Scientist: How does a small protein grip a site where greasy side chains lie among acidic ones, covering the first without stranding the charges of the second? The target is an integron-associated effector binding domain protein from Ferroplasma sp. Type II, and the binder is a 71-residue minibinder.

Target sequence: MRYLIDTDVKLIGLKSPDGPVSAGKTFDNLERKLLSLKGRKFYGLSKLEGDNLTYFACVKVQEEDASKLGLQEIVLPKGEYEREVIVDWEEHIDQISEQFEKMESKNIVDPQRFFVEYYRSRKELILMVPIK

Starting binder: MIKKFYFAYLGLKFAKKVAKKIKNGFAEQITDKQFKIAIEILSLYLKAFNSKGIKKELQEVKKVFEEYEKQ

Computed backbone of the complex, before any changes:
Amino acid sequence: MRYLIDTDVKLIGLKSPDGPVSAGKTFDNLERKLLSLKGRKFYGLSKLEGDNLTYFACVKVQEEDASKLGLQEIVLPKGEYEREVIVDWEEHIDQISEQFEKMESKNIVDPQRFFVEYYRSRKELILMVPIK
Amino acid sequence: MIKKFYFAYLGLKFAKKVAKKIKNGFAEQITDKQFKIAIEILSLYLKAFNSKGIKKELQEVKKVFEEYEKQ
Repeated sequence: MRYLIDTDVKLIGLKSPDGPVSAGKTFDNLERKLLSLKGRKFYGLSKLEGDNLTYFACVKVQEEDASKLGLQEIVLPKGEYEREVIVDWEEHIDQISEQFEKMESKNIVDPQRFFVEYYRSRKELILMVPIK
Repeated sequence: MIKKFYFAYLGLKFAKKVAKKIKNGFAEQITDKQFKIAIEILSLYLKAFNSKGIKKELQEVKKVFEEYEKQ
């Protein structure tokens, strides 16, 4: 389903040093650096530019100063996305890969923006693919 | 608490790309770090995925990496 992000989303987070391999450790580090986990919604941002695989573990900024927490500022750019929801995603892990593949195959991907894993709740995972 | 590793769709594409370069004789374009990451991604996904189609695909990638390591 097409989805418009009409304003850049400001995030704070950490770059995963070994891409997806170290993502879990990076999310753990992010959690330790945040003052509170209450109400925080987590984002996984990934990009593959040639052979360069990048992953960020993020939260939306609230009133924090990223540098004081030892975190980076990351922007999820405004623009058109293909968006899908996986309900009970922990029970449907194989579907995540299949769904991204479908979303990518039916669109022209914008290689300058991130693929998004937005953990909206314990039950709902939102997938977004940047499209032209 | 976020579950790690379920979403590295681009990680899967990366691992397949590394395998394709090895199979097609372009292994010199792959750094040691990139190969290590690809192996580790493959190991994580073989443990995480249950679909026969995805597992079969990943086993073919694994075979390429194993043969390359023997050289």

Colleague: The structures and outcomes here are a model's predictions, plausible but unconfirmed by measurement. Each variant edits the baseline, the best binder so far, and its edits carry forward only if it improves on that baseline.

Scientist: Do K3W and K17Y make the binder less effective?

Colleague: Yes, less effective, by prediction. Binder loop residue K3 has no steady contact, while K17 in helix 1 hydrogen-bonds to the target's G50 backbone and forms a salt bridge with its D51. The variant cannot be placed reliably. Losing that charge pair may explain it, though the tryptophan could contribute.

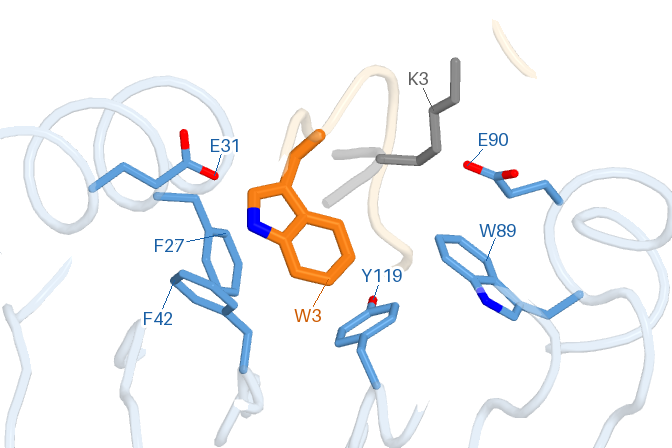
K3W near target E31, F42 and Y119, with the old side chain gray, the new one orange and target residues blue. These views use one predicted model apiece and draw its polar contacts as dashes; the text counts only contacts that most of the models share.

Scientist: What would you expect from L10F?

Colleague: Expect weaker binding, likely. L10 in helix 1 nestles against target S46, K47, L48 and F115, and with phenylalanine the binding arrangement becomes uncertain. Both are hydrophobic, so the ring's size or shape probably fits poorly.

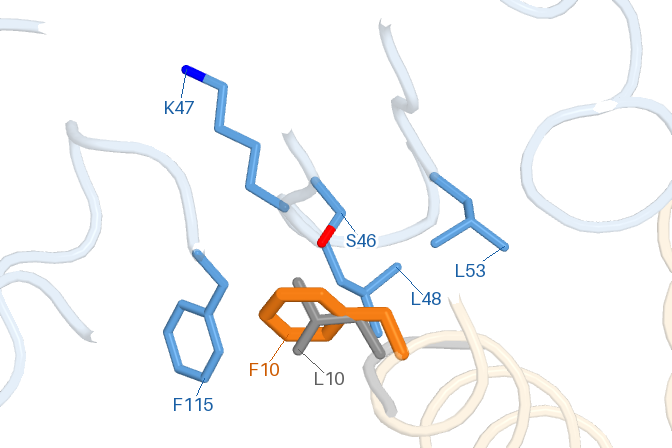
L10F beside target S46, K47, L48 and F115.

Scientist: Could K21N with I54Y cost some grip?

Colleague: Yes, the predicted grip loosens. Binder K21 pairs with target D51, and I54 in helix 3 grazes target D94 and E98. No dependable complex emerges. Asparagine gives up the charge and tyrosine adds bulk, so either could be responsible.

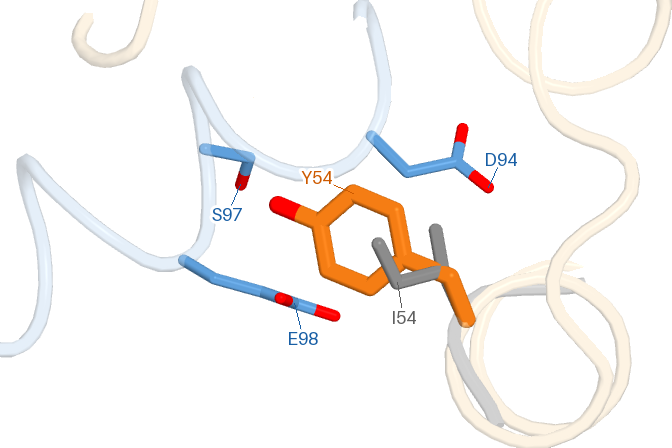
I54Y near target D94, S97 and E98, with the variant overlaid on the earlier pose.

Scientist: Is F7M with E40S an improvement?

Colleague: No, it is predicted to be on par. Loop residue F7 rests on target I96, whereas methionine only brushes I93, I96 and E117. In helix 2, serine keeps the glutamate's contact with target V21. Target S97 trades binder F49 for Y9, so the small shifts may balance.

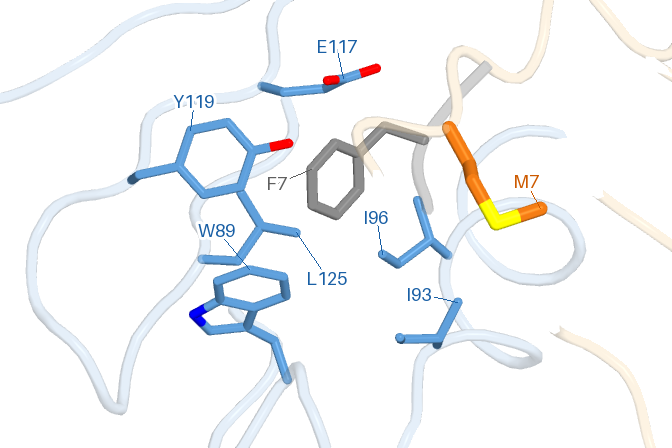
F7M near target I93, I96 and E117.

Scientist: Do V18I and K21R render the binder less effective?

Colleague: No, more effective in the model, and this becomes the baseline. Position 18 in helix 1 has no steady target contact either way, arginine preserves the salt bridge to target D51, and binder F14 gains contact with D51. Neither edit can be credited alone.

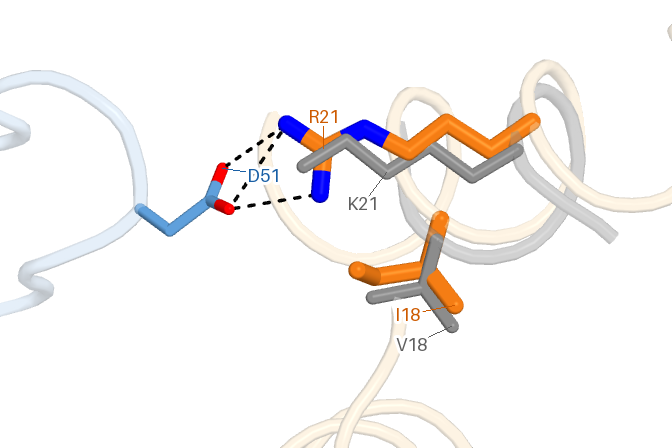
K21R and V18I with target D51.

Scientist: What should K16A with N50K do?

Colleague: Expect roughly unchanged binding, so neither is kept. Position 16 in helix 1 and loop position 50 make no lasting target contact in this baseline or the variant, which fits the indifference.

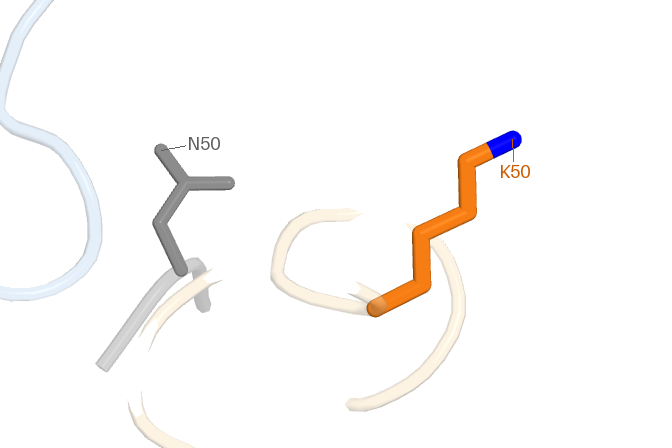
N50K, with the old binder overlaid on the new pose and no target residue close enough to draw.

Scientist: Could K4H with F14R loosen the grip?

Colleague: Yes, the predicted grip loosens greatly. Loop residue K4 has no steady partner, but F14 in helix 1 lies against target L48, D51 and L53. The variant finds no convincing placement. Arginine might seem suited to the aspartate, but it probably covers the two leucines poorly.

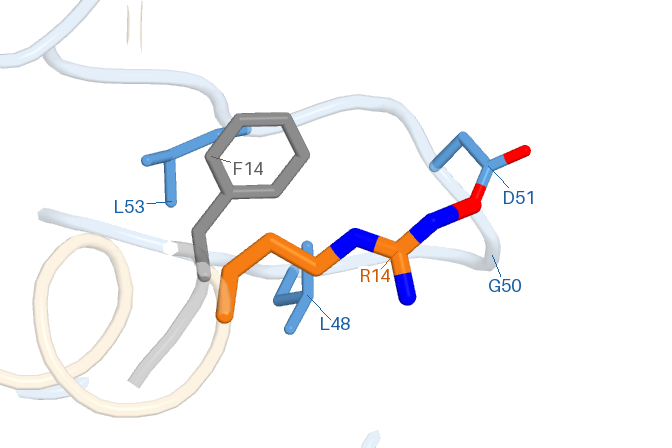
F14R beside target L48, D51 and L53.

Scientist: Is K17Q an improvement on the baseline?

Colleague: No, a predicted step backward. The hydrogen bond to target G50 and salt bridge to D51 disappear, leaving glutamine skimming L48 and G50. A new salt bridge from binder K4 to target E31 does not compensate. Like the variant containing K17Y, this suggests the positive charge matters here.

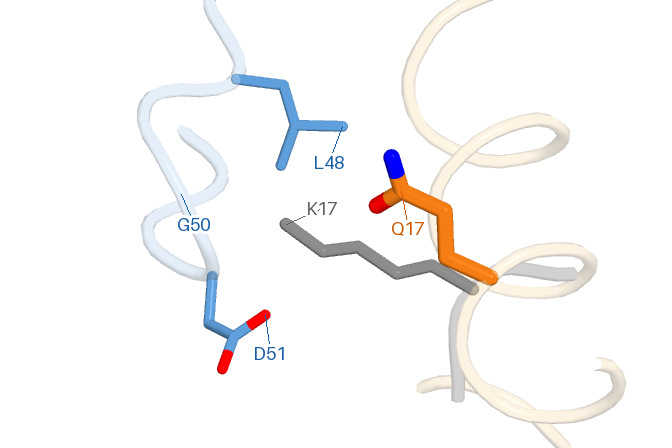
K17Q near target L48, G50 and D51.

Scientist: Does A8V make the binder less effective?

Colleague: No, it is predicted to be more effective, and it is kept. This loop alanine touches target P20 and Y55, and its backbone hydrogen-bonds to E117. Valine retains the packing but loses that bond, while binder I2 and I41 lose contact with target F42 and V21, respectively. The contacts alone don't explain the gain, though valine may fill the space better.

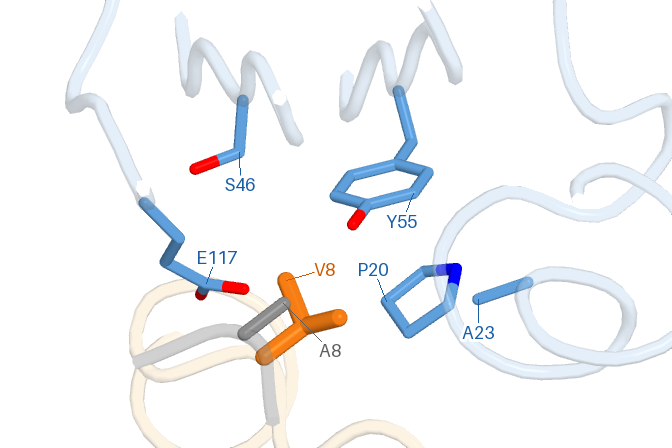
A8V among target P20, Y55 and E117.

Scientist: What would you expect of L12H?

Colleague: Expect much weaker binding. L12 in helix 1 only grazes target S97, yet histidine leaves the complex poorly defined. That light contact cannot explain so much; perhaps leucine supports the binder's own fold.

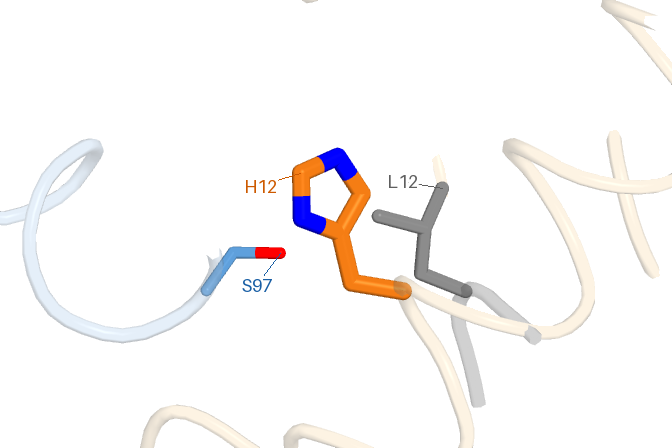
L12H near target S97.

Scientist: Could Y45F with I54Q cost some grip?

Colleague: Yes, the modelled grip loosens sharply. Y45 in helix 2 brushes target P20, while phenylalanine has no steady contact. Position 54 exchanges packing against target D94 for a hydrogen bond to its backbone and contact with E98. Binder F49 also loses target I93, so the new polar bond may come at the expense of hydrophobic packing.

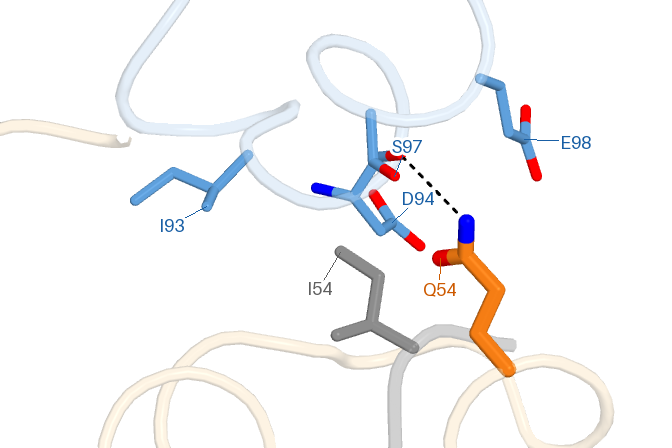
I54Q near target I93, D94 and E98.

Scientist: Is I41T with N50K an improvement?

Colleague: Yes, a predicted improvement, and both carry forward. Position 41 in helix 2 stays against target P20, while the backbone of K50 gains a hydrogen bond to target D94. Binder F5 now meets target I93, and binder K33 and Q34 bond to the backbones of target P17 and D51. N50K brings no gain alongside K16A, so threonine or the changed context may matter.

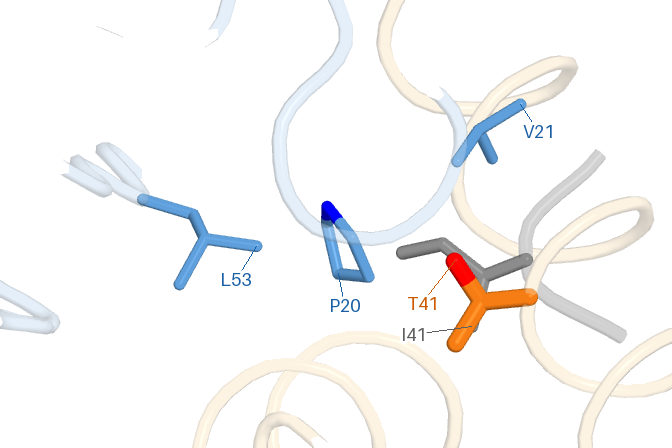
I41T near target P20, V21 and L53.

Scientist: Do R21K and G53K leave the binder less effective?

Colleague: No, more effective by prediction, giving a new baseline. The restored lysine keeps the salt bridge to target D51 and also leans against it. Position 53 in helix 3 still has no steady contact. Binder Y9 gains a backbone hydrogen bond to target E117, while L10 loses target L48. Replacing glycine may steady the helix, but that edit is not isolated.

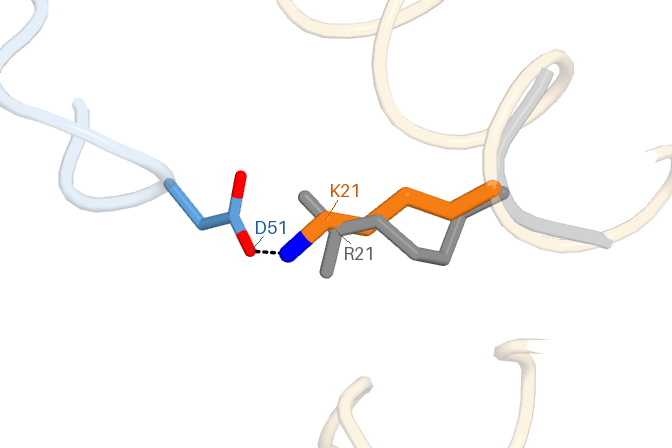
R21K beside target D51.

Scientist: What would K4R with A48I do?

Colleague: Expect weaker binding, likely. Position 4 goes from grazing target G24 to a salt bridge with E90, and position 48 in helix 2 from brushing target I93 and D94 to packing against I93. However, binder F5 loses I93 and Y9 loses its bond to E117. The new contacts may displace more useful ones.

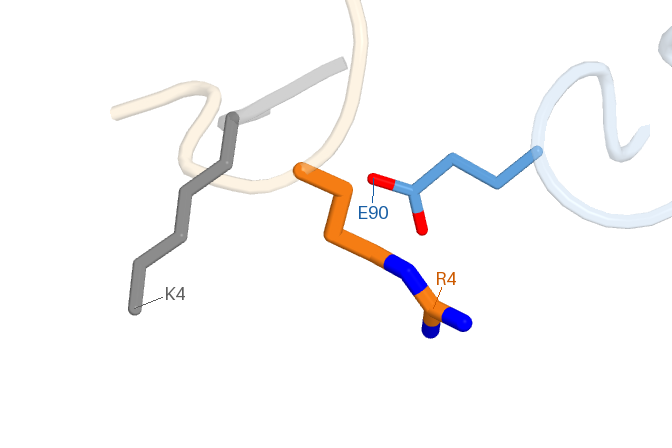
K4R near target E90.

Scientist: Could Y6W with Y45D weaken the hold?

Colleague: Yes, the predicted hold is far weaker. Loop residue Y6 fits against target A23, G24, F27 and Y119, and binder Y45 lightly touches target P20. The variant has no trustworthy pose. Tryptophan may crowd the site, or aspartate may bring charge into nonpolar surroundings.

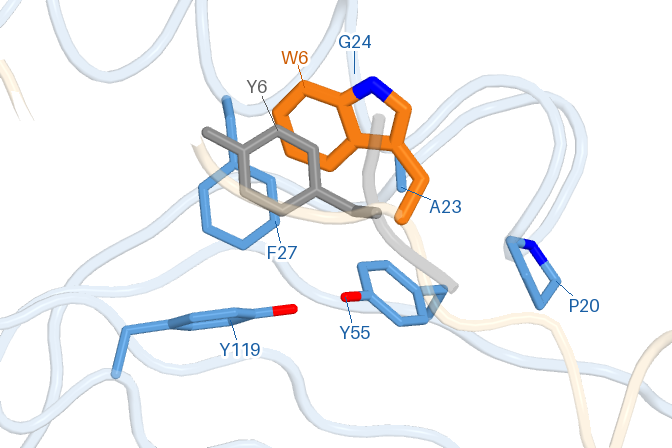
Y6W among target A23, G24, F27 and Y119.

Scientist: Is V8L with F14D an improvement?

Colleague: No, a large predicted step backward. Binder V8 sits against target P20 and Y55, and F14 against target L48 and L53; the variant's placement is unresolved. Leucine may be too long, while aspartate removes hydrophobic cover and could repel target D51.

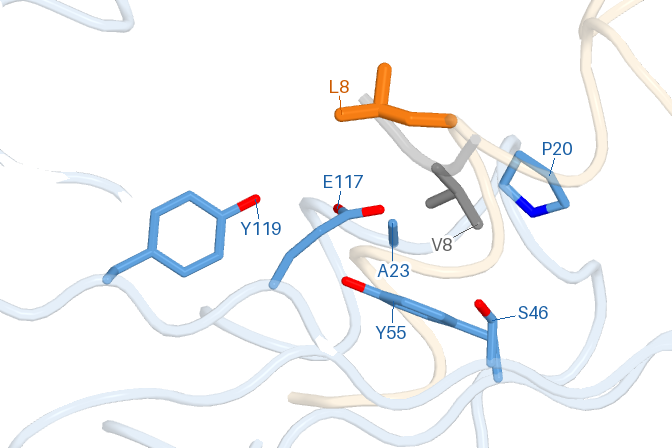
V8L near target P20, Y55 and E117, with the variant overlaid on the earlier pose.

Scientist: Which design comes out best overall?

Colleague: The one carrying A8V, V18I, I41T, N50K and G53K, with position 21 back to lysine. Its predicted binding is far better than the start's, and its interface is modelled with confidence.

Final binder: MIKKFYFVYLGLKFAKKIAKKIKNGFAEQITDKQFKIAIETLSLYLKAFKSKKIKKELQEVKKVFEEYEKQ

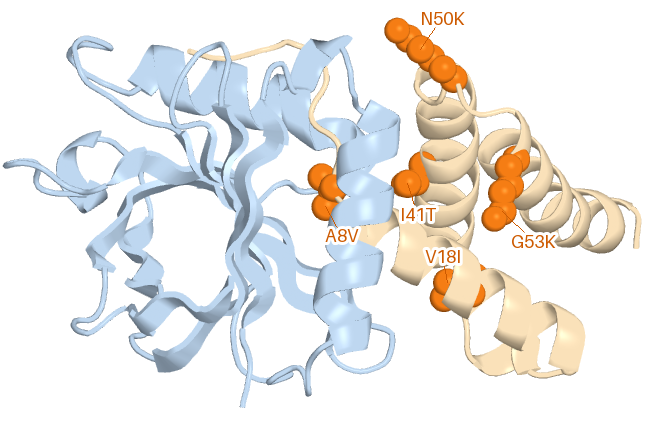
The final complex, with the target pale blue, the binder pale orange and side chains that differ from the start as orange spheres.

Scientist: So what does this target want from a binder?

Colleague: The predictions favor closely fitted hydrophobic and aromatic side chains in the opening loop and helix 1: Y6 against target F27 and Y119, V8 against P20 and Y55, Y9 against F100 and F115, L10 against F115, and F14 across L48 and L53. Around them, they favor positive charges, with binder K13 meeting target E104, and K17 plus lysine or arginine at 21 meeting D51. Binder F5, F7 and F49 cover target I93, while the backbone at 50 and 51 bonds to D94.

They disfavor a phenyl ring at binder position 10, histidine at 12 and a neutral residue at 17. Charge at 14, extra bulk at 6 or beyond valine at 8, and replacing Y45 or I54 also look risky, though that evidence comes only from paired edits. An added salt bridge or hydrogen bond appears to be worth little when established contacts are lost with it.